# Mutating a nanobody against a Caldisphaera glycosyltransferase

The target is a glycosyltransferase family A protein from *Caldisphaera lagunensis*.

Target sequence, possibly a single domain: MNNQFISVIVTAHNRKKYLPYALQSLEKQTLDKDKFEVIVVKNFEDQLSDKIIERNNWKNIVTEENNTLGEKLSLGIDESKGDIITFLEDDTYKPERLMYIYKSFQKIKT

Starting nanobody, numbered sequentially along the chain: QVQLVESGGGLVQAGGSLRLSCAASGSDYIILEMGWYRQAPGKQRELVAAIDYDGDTDYADSVKGRFTLSRDNAKNTVYLQMNSLKPEDTAVYYCNVYDTYQYWGQGTQVTVSS

A model of the two together, with the target as the first chain:
């Protein structure tokens, strides 16, 4: 099956500084947008991040302030529909990152 | 492609003031950081001041209290007010913006005479 779908789970905890950078790096991926989804799980409100999430119709899960990383990951995984799950926190993806992942799984034949 | 239009450089006497501006256009993204770097002859390019979308600023120690950085998010324009200028501030000043790539202006000369 050559029609893979990627779920990108973006977690953010108490530090809103990096989240807009991570989100915009996902906006500029070379992989077609119909090949991936983004699920954001954060324990804070952030107007700039929410603007980016909304304009892309990405999922936005806001948790309790004391939620753990493991709990955030579980929430993101539960909402995911992807055959491939990848994670992003406090970092950015290069524009070709999701295309590289997509093509790598296309080369792995069952 | 982001395009940067810099203005405001020139020649000024020590103790004087200049205001630099840089307008960014052509980005499909929110411009997350804007700022200024400078390079004097024979020296490496150094940060002068940077400002993020929320207005949080970072200044080089050598300019704190003399330079003020601000931005207008609606115009994607950053302003550097330079007061109490010293001959040591003489350099080419480069606008820098970040949306997911780094973009650099062509540079504007600031010359402070003693």
């Amino acid at each position: 099956m050559n029609n893979q779908f990627i779920s990108v789970i973006v977690t953010a905890h108490n530090r809103k500084k990096y989240l807009p950078y991570a989100l915009q790096s996902l906006e500029k991926q070379t992989l077609d947008k119909d090949k991936f989804e983004v699920i954001v799980v954060k324990n804070f409100e952030d107007q700039l991040s929410d603007k980016i999430i909304e304009r892309n119709n990405w999922k936005n899960i806001v948790t309790e302030e004391n939620n753990t990383l493991g709990e955030k990951l579980s929430l993101g995984i539960d909402e995911s529909k992807g055959d491939i799950i990848t994670f992003l926190e406090d970092d950015t993806y290069k524009p070709e990152r999701l295309m590289y992942i997509y093509k790598s799984f296309q080369k792995i034949k069952t | 492609q982001v395009q940067l239009v810099e203005s405001g450089g020139g020649l000024v006497q020590a103790g004087g003031s200049l205001r630099l501006s840089c307008a960014a256009s052509g980005s499909d993204y929110i411009i997350l950081e804007m700022g200024w770097y400078r390079q004097a002859p024979g020296k490496q390019r150094e940060l002068v001041a940077a400002i993020d979308y929320d207005g949080d600023t970072d200044y080089a120690d050598s300019v704190k209290g003399r330079f003020t950085l601000s931005r207008d998010n609606a115009k994607n324009t950053v302003y550097l007010q330079m007061n109490s200028l010293k001959p040591e501030d003489t350099a080419v000043y480069y606008c820098n913006v970040y949306d997911t790539y780094q973009y650099w202006g062509q540079g504007t000369q600031v010359t402070v005479s003693s």

Every structure and outcome here reflects a computer prediction of the interface, not a lab measurement.

## Y29F + Y101G

The nanobody's Y29, in the CDR1 loop, rests on target E27 and K28, while its Y101, in CDR3, meets target K28 and P95. What if the first loses its hydroxyl and the second its whole side chain?

The pair is expected to hurt. The nanobody can no longer be placed reliably, and either mutation could be responsible.

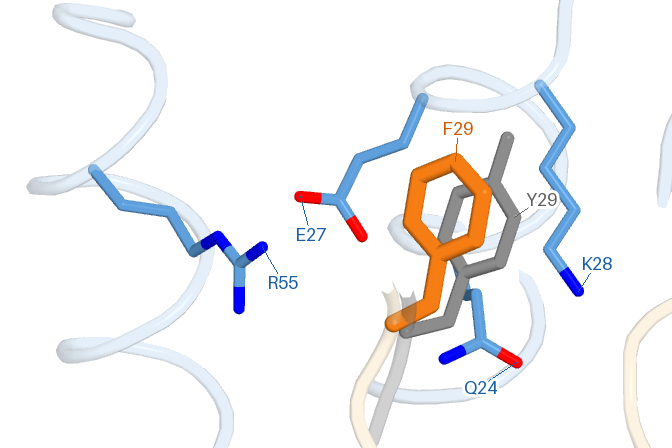
Y29F near target Q24, E27, K28 and R55, with the old side chain gray, the new one orange and target residues blue. In every panel, a dashed line is a polar contact in that particular model; a bond that most other predictions lack is treated as absent in the text.

## Y29K

Can lysine replace the ring lying against target E27 and K28?

The modelled interaction gets much weaker, with no dependable pose. Lysine could pair with E27, but it may be repelled by K28, and it offers no flat packing surface.

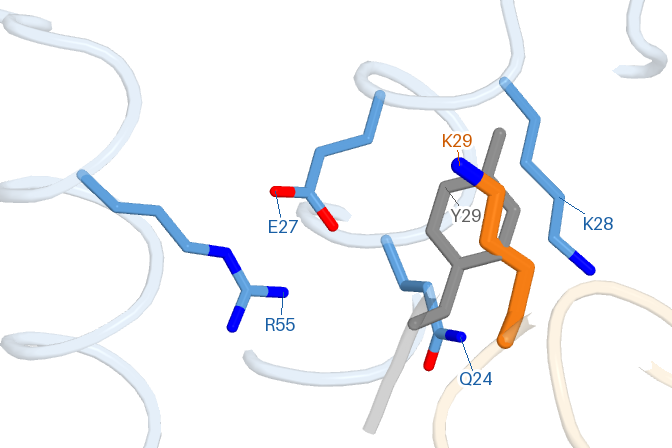
Y29K beside target Q24, E27, K28 and R55.

## L32V

CDR1's L32 sits against target P20, Y21 and Q24. How does the shorter valine fare?

It is expected to hurt badly, and the binding mode becomes uncertain. Valine may not reach this stretch of helix.

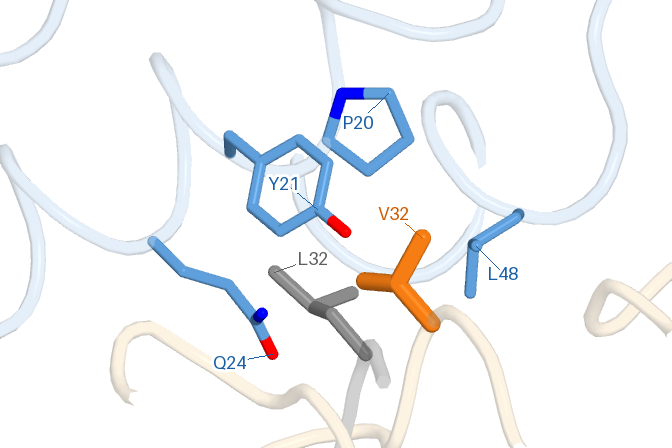
L32V with target P20, Y21, Q24 and L48.

## Y29W + Y101F

Both tyrosines touch target K28. What happens with a larger ring at 29 and no hydroxyl at 101?

The modelled interaction weakens sharply. No clear pose emerges to explain why, but keeping both positions aromatic is evidently not enough.

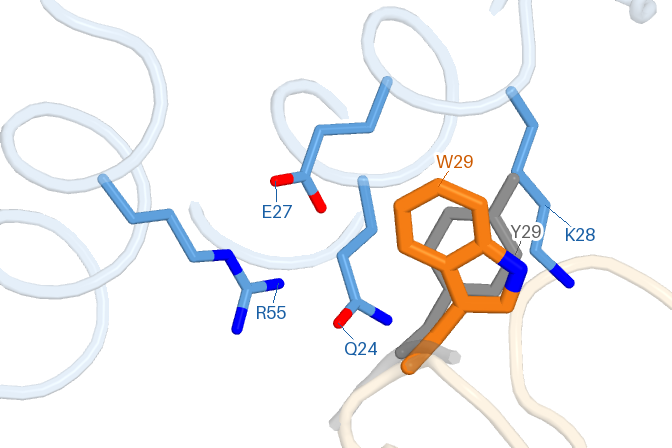
Y29W near target Q24, E27, K28 and R55.

## I30V + Y53V + Y101V

CDR1's I30 nestles against target L48, I52 and R55, and its backbone hydrogen-bonds to target Q24. CDR2's Y53 also covers L48, while Y101 meets target K28 and P95. What if all three become valine?

This is expected to hurt a great deal, leaving the placement unresolved. Lost packing surface is a plausible cause, though the three effects cannot be separated here.

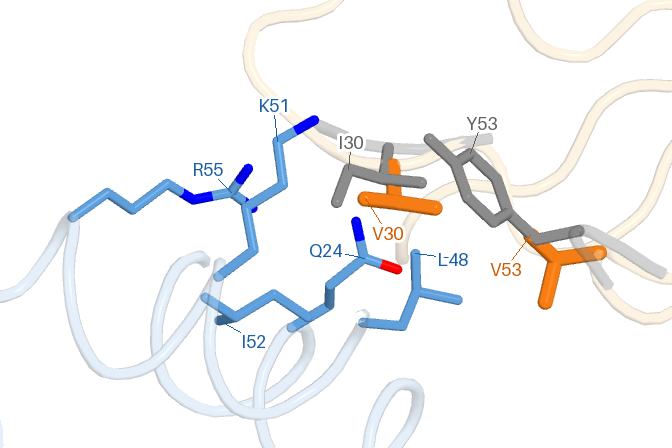
I30V and Y53V with target Q24, L48, K51, I52 and R55.

## Y101H

What does histidine do in place of the tyrosine on target K28 and P95?

The modelled interaction gets stronger, and this variant replaces the starting design as the current lead. H101 only grazes K28, and the nanobody's E33 stops packing against target Y21, though their hydrogen bond remains. These thinner contacts do not explain the gain.

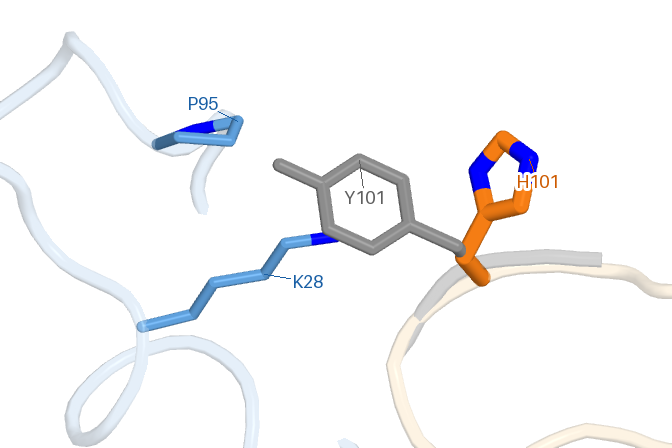
Y101H beside target K28 and P95.

## L32M

Does flexible methionine suit leucine's spot on target P20, Y21 and Q24?

It is expected to hurt severely relative to the current lead, and yields no trustworthy pose. Hydrophobicity alone seems insufficient, so leucine's branched shape may matter.

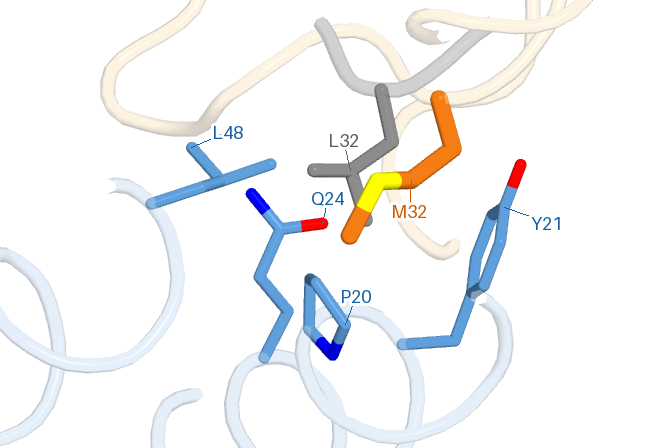
L32M near target P20, Y21, Q24 and L48.

## I30M

In the current lead, I30 contacts target L48, K51, I52 and R55, with its backbone bonded to Q24. What about methionine here?

The modelled interaction becomes far weaker and the docking uncertain. Compact isoleucine probably fits this patch better than a longer, floppier chain.

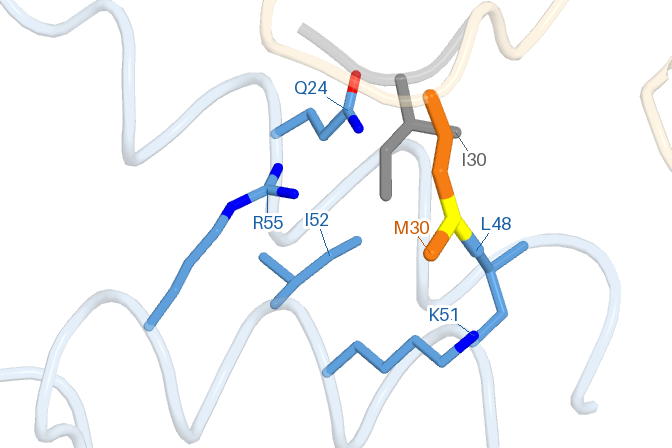
I30M among target Q24, L48, K51, I52 and R55.

## L32F

What if an aromatic ring takes over leucine's contacts with target P20, Y21 and Q24?

The mutation is expected to hurt greatly, with no settled pose. The ring may be too bulky. Alongside valine and methionine, it suggests a site with narrow shape requirements.

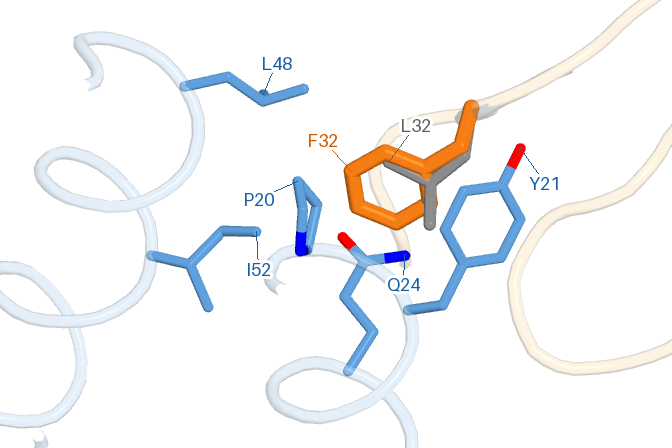
L32F overlaid on the earlier design's pose, with target P20, Y21, Q24, L48 and I52.

## L32V + D56E

CDR2's D56 just brushes target K17. What comes of lengthening it while shortening L32, the leucine on target P20, Y21 and Q24?

The modelled interaction gets much weaker, and the arrangement is unclear. L32V was damaging alone in the starting design, and the longer acid apparently cannot compensate.

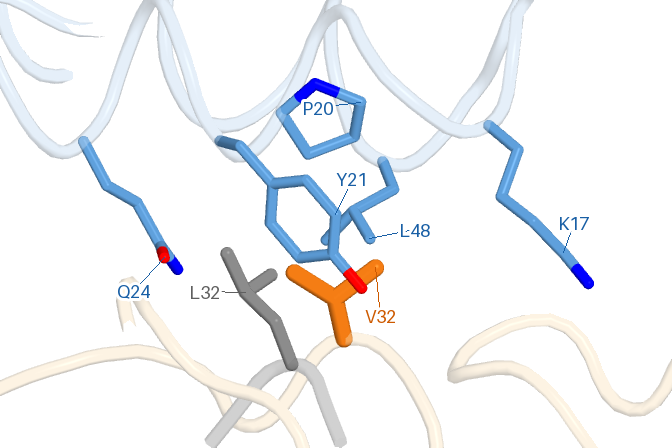
L32V with target K17, P20, Y21, Q24 and L48.

## L32T + E33R

In CDR1, L32 leans on target Y21 and E33 hydrogen-bonds to it. How do a small polar residue and a charge reversal fare?

Together they are expected to hurt badly, and no reliable complex appears. That fits the other L32 replacements, leaving arginine's own effect unknown.

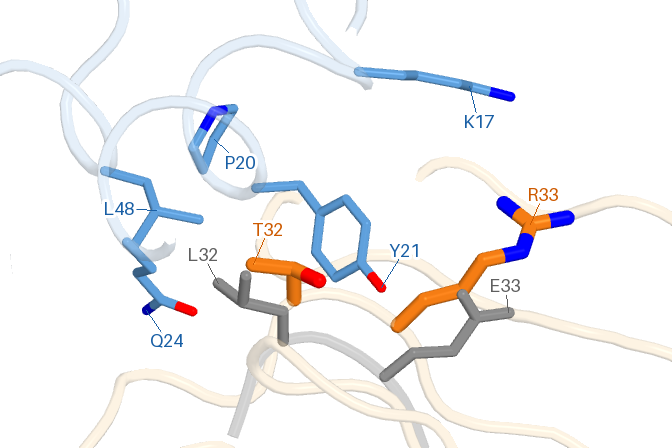
L32T and E33R near target K17, P20, Y21, Q24 and L48.

## Y53V

Y53 lies over target L48. What does valine do here on its own?

The modelled interaction gets far weaker, without a convincing pose. A short side chain probably cannot cover L48 as the ring does.

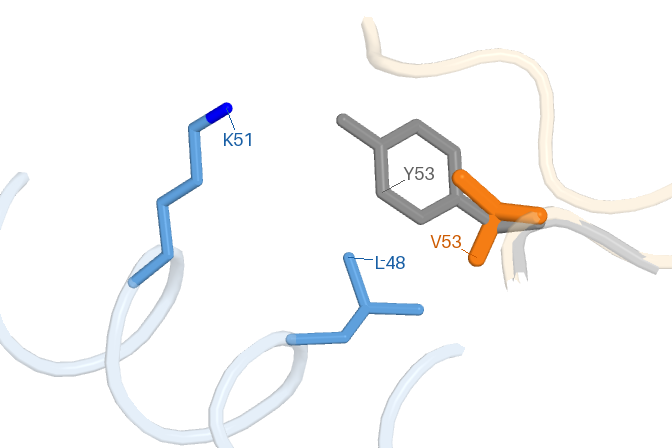
Y53V overlaid on the earlier design's pose, with target L48 and K51.

## D54Y

CDR2's D54 sits near another negative charge, target D46. What happens when it becomes tyrosine?

This is expected to help, and D54Y joins Y101H in the current lead. Y54 packs against target K16, D46 and L48 and hydrogen-bonds to D46. The likely benefit is trading repulsion for added packing and a compatible polar group.

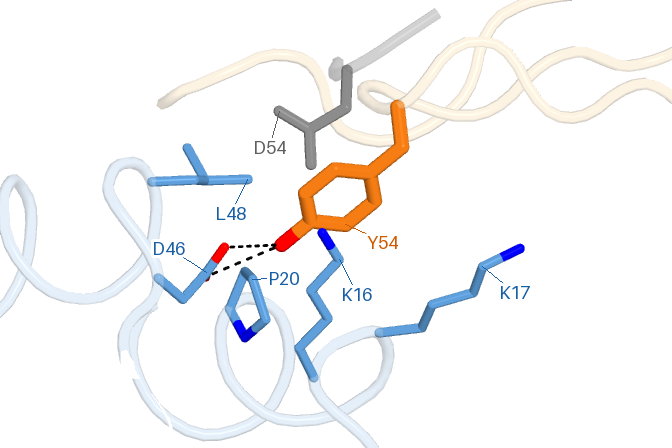
D54Y among target K16, K17, P20, D46 and L48.

## Y53F + H101R

Y53 covers target L48, while H101 hardly reaches target K28. What if they become phenylalanine and arginine?

The modelled interaction strengthens, and both mutations carry forward. F53 still rests on L48, suggesting the hydroxyl is dispensable, and R101 makes no lasting target contact. Neither observation reveals which mutation supplies the gain.

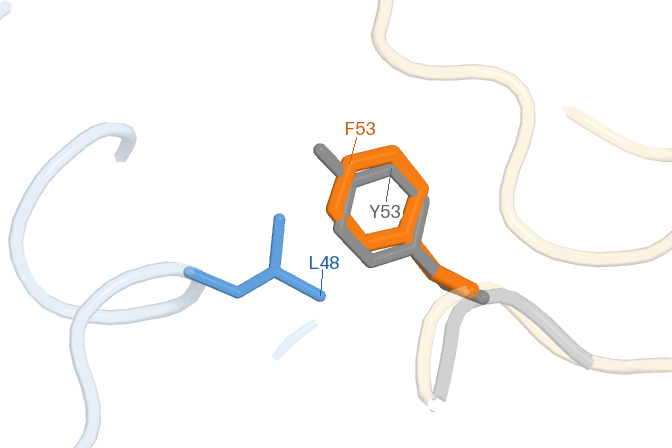
Y53F beside target L48.

## D99L

CDR3's D99 hydrogen-bonds to target Q24 through its backbone. How does a leucine side chain change things?

It is expected to hurt considerably. The backbone bond survives, and the nanobody's D56 now packs against target K17, so the contacts do not account for the loss. Aspartate's charge may matter near target K28.

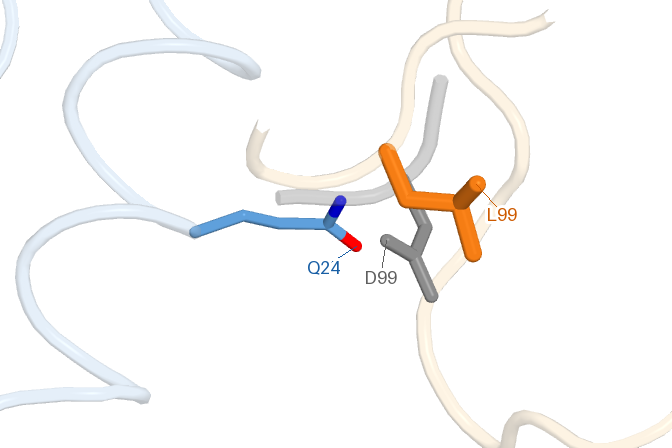
D99L with target Q24.

## Y98K

CDR3's Y98 presses against target Y21. What does lysine do there?

The modelled interaction gets much weaker. K98 finds no stable partner, and two hydrogen bonds disappear: nanobody E33 to target Y21, and the D99 backbone to target Q24. Although Y54 gains contact with target K17, removing the ring may loosen the neighboring interface.

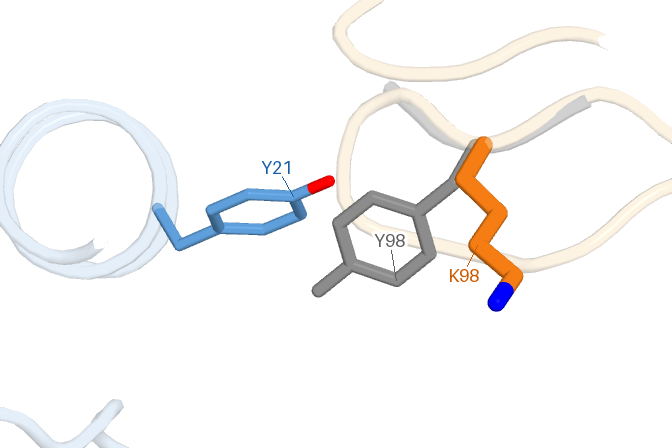
Y98K beside target Y21.

## T100P + R101Q

CDR3's T100 touches target Q24 and K28, with a backbone hydrogen bond to K28, while R101 has no regular partner. What about proline and glutamine?

The pair is expected to hurt substantially. P100 keeps only the K28 packing, Q101 stays unengaged, and D99 loses its backbone bond to Q24, though Y54 picks up target K17. Proline's rigid backbone may distort the loop, but it is not tested alone.

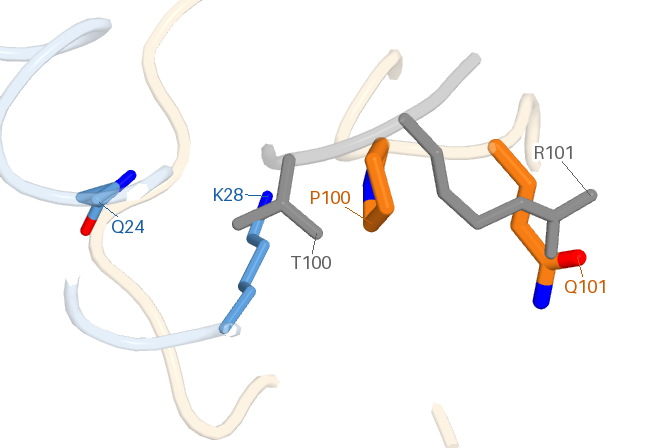
T100P and R101Q near target Q24 and K28.

## Y98K + T100V + R101E

Y98 meets target Y21, T100 meets target Q24 and K28, and R101 lacks a steady contact. What if they become lysine, valine and glutamate together?

The modelled interaction gets stronger, and all three enter the current lead. V100 packs against target Q24, S25, K28 and T92, while K98 and E101 only skim target Y21 and P95, respectively. D99 gains a salt bridge to target K28, and Y54 reaches target K17. Meanwhile, L32 loses its Q24 contact and E33 its bond to Y21.

Since Y98K alone was strongly unfavorable, its companions apparently offset or alter its effect, perhaps through valine's broader packing or a more negative loop near K28.

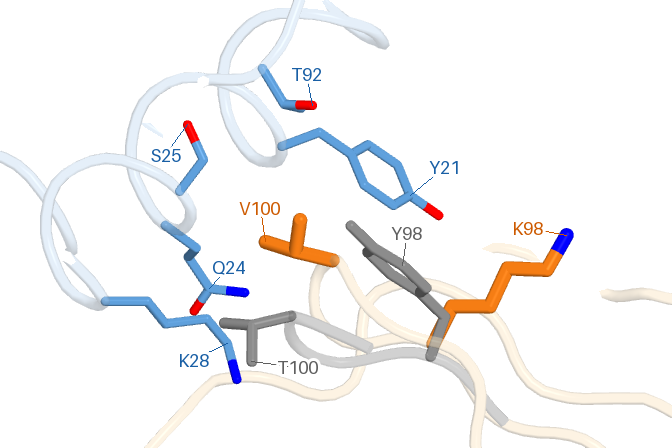
T100V and Y98K with target Y21, Q24, S25, K28 and T92.

## The resulting design

The best design carries Y53F + D54Y + Y98K + T100V + Y101E relative to the start. Its modelled interaction is far stronger, and its interface is confidently predicted.

Final sequence: QVQLVESGGGLVQAGGSLRLSCAASGSDYIILEMGWYRQAPGKQRELVAAIDFYGDTDYADSVKGRFTLSRDNAKNTVYLQMNSLKPEDTAVYYCNVKDVEQYWGQGTQVTVSS

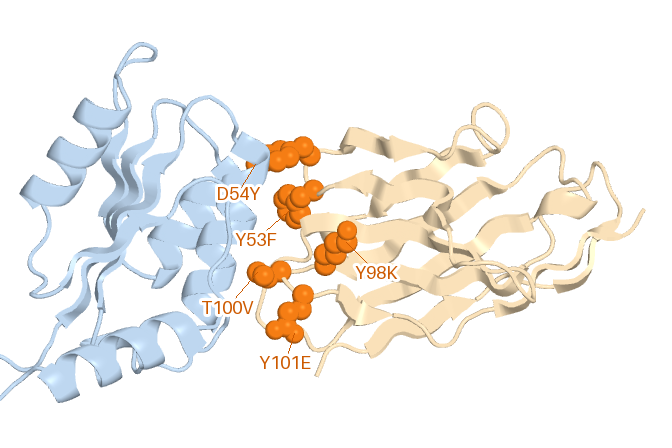
The final complex, with the target pale blue, the nanobody pale orange and side chains that differ from the start as orange spheres.

## What this target wants

In CDR1, the predictions favor the original shapes: Y29 against target Q24, E27 and K28; I30 against target L48, I52 and R55; and L32 against target P20 and Y21. Every variant altering one of these is expected to hurt, even with conservative substitutions.

In CDR2, they favor an aromatic ring at 53 over target L48 and a tyrosine at 54 that both packs and hydrogen-bonds to target D46. The nanobody's D52 and D56 add salt bridges to target K17 in the final model.

In CDR3, they favor D99, which bonds to target Q24 through its backbone and pairs with target K28. Valine at 100 packs broadly in the company of K98 and E101, while position 101 needs little direct contact.

The predictions argue against reshaping L32, shrinking the ring at 53, leaving an acid at 54, making 99 hydrophobic or introducing Y98K alone. Proline at 100 is also suspect, though the evidence comes from a paired mutation.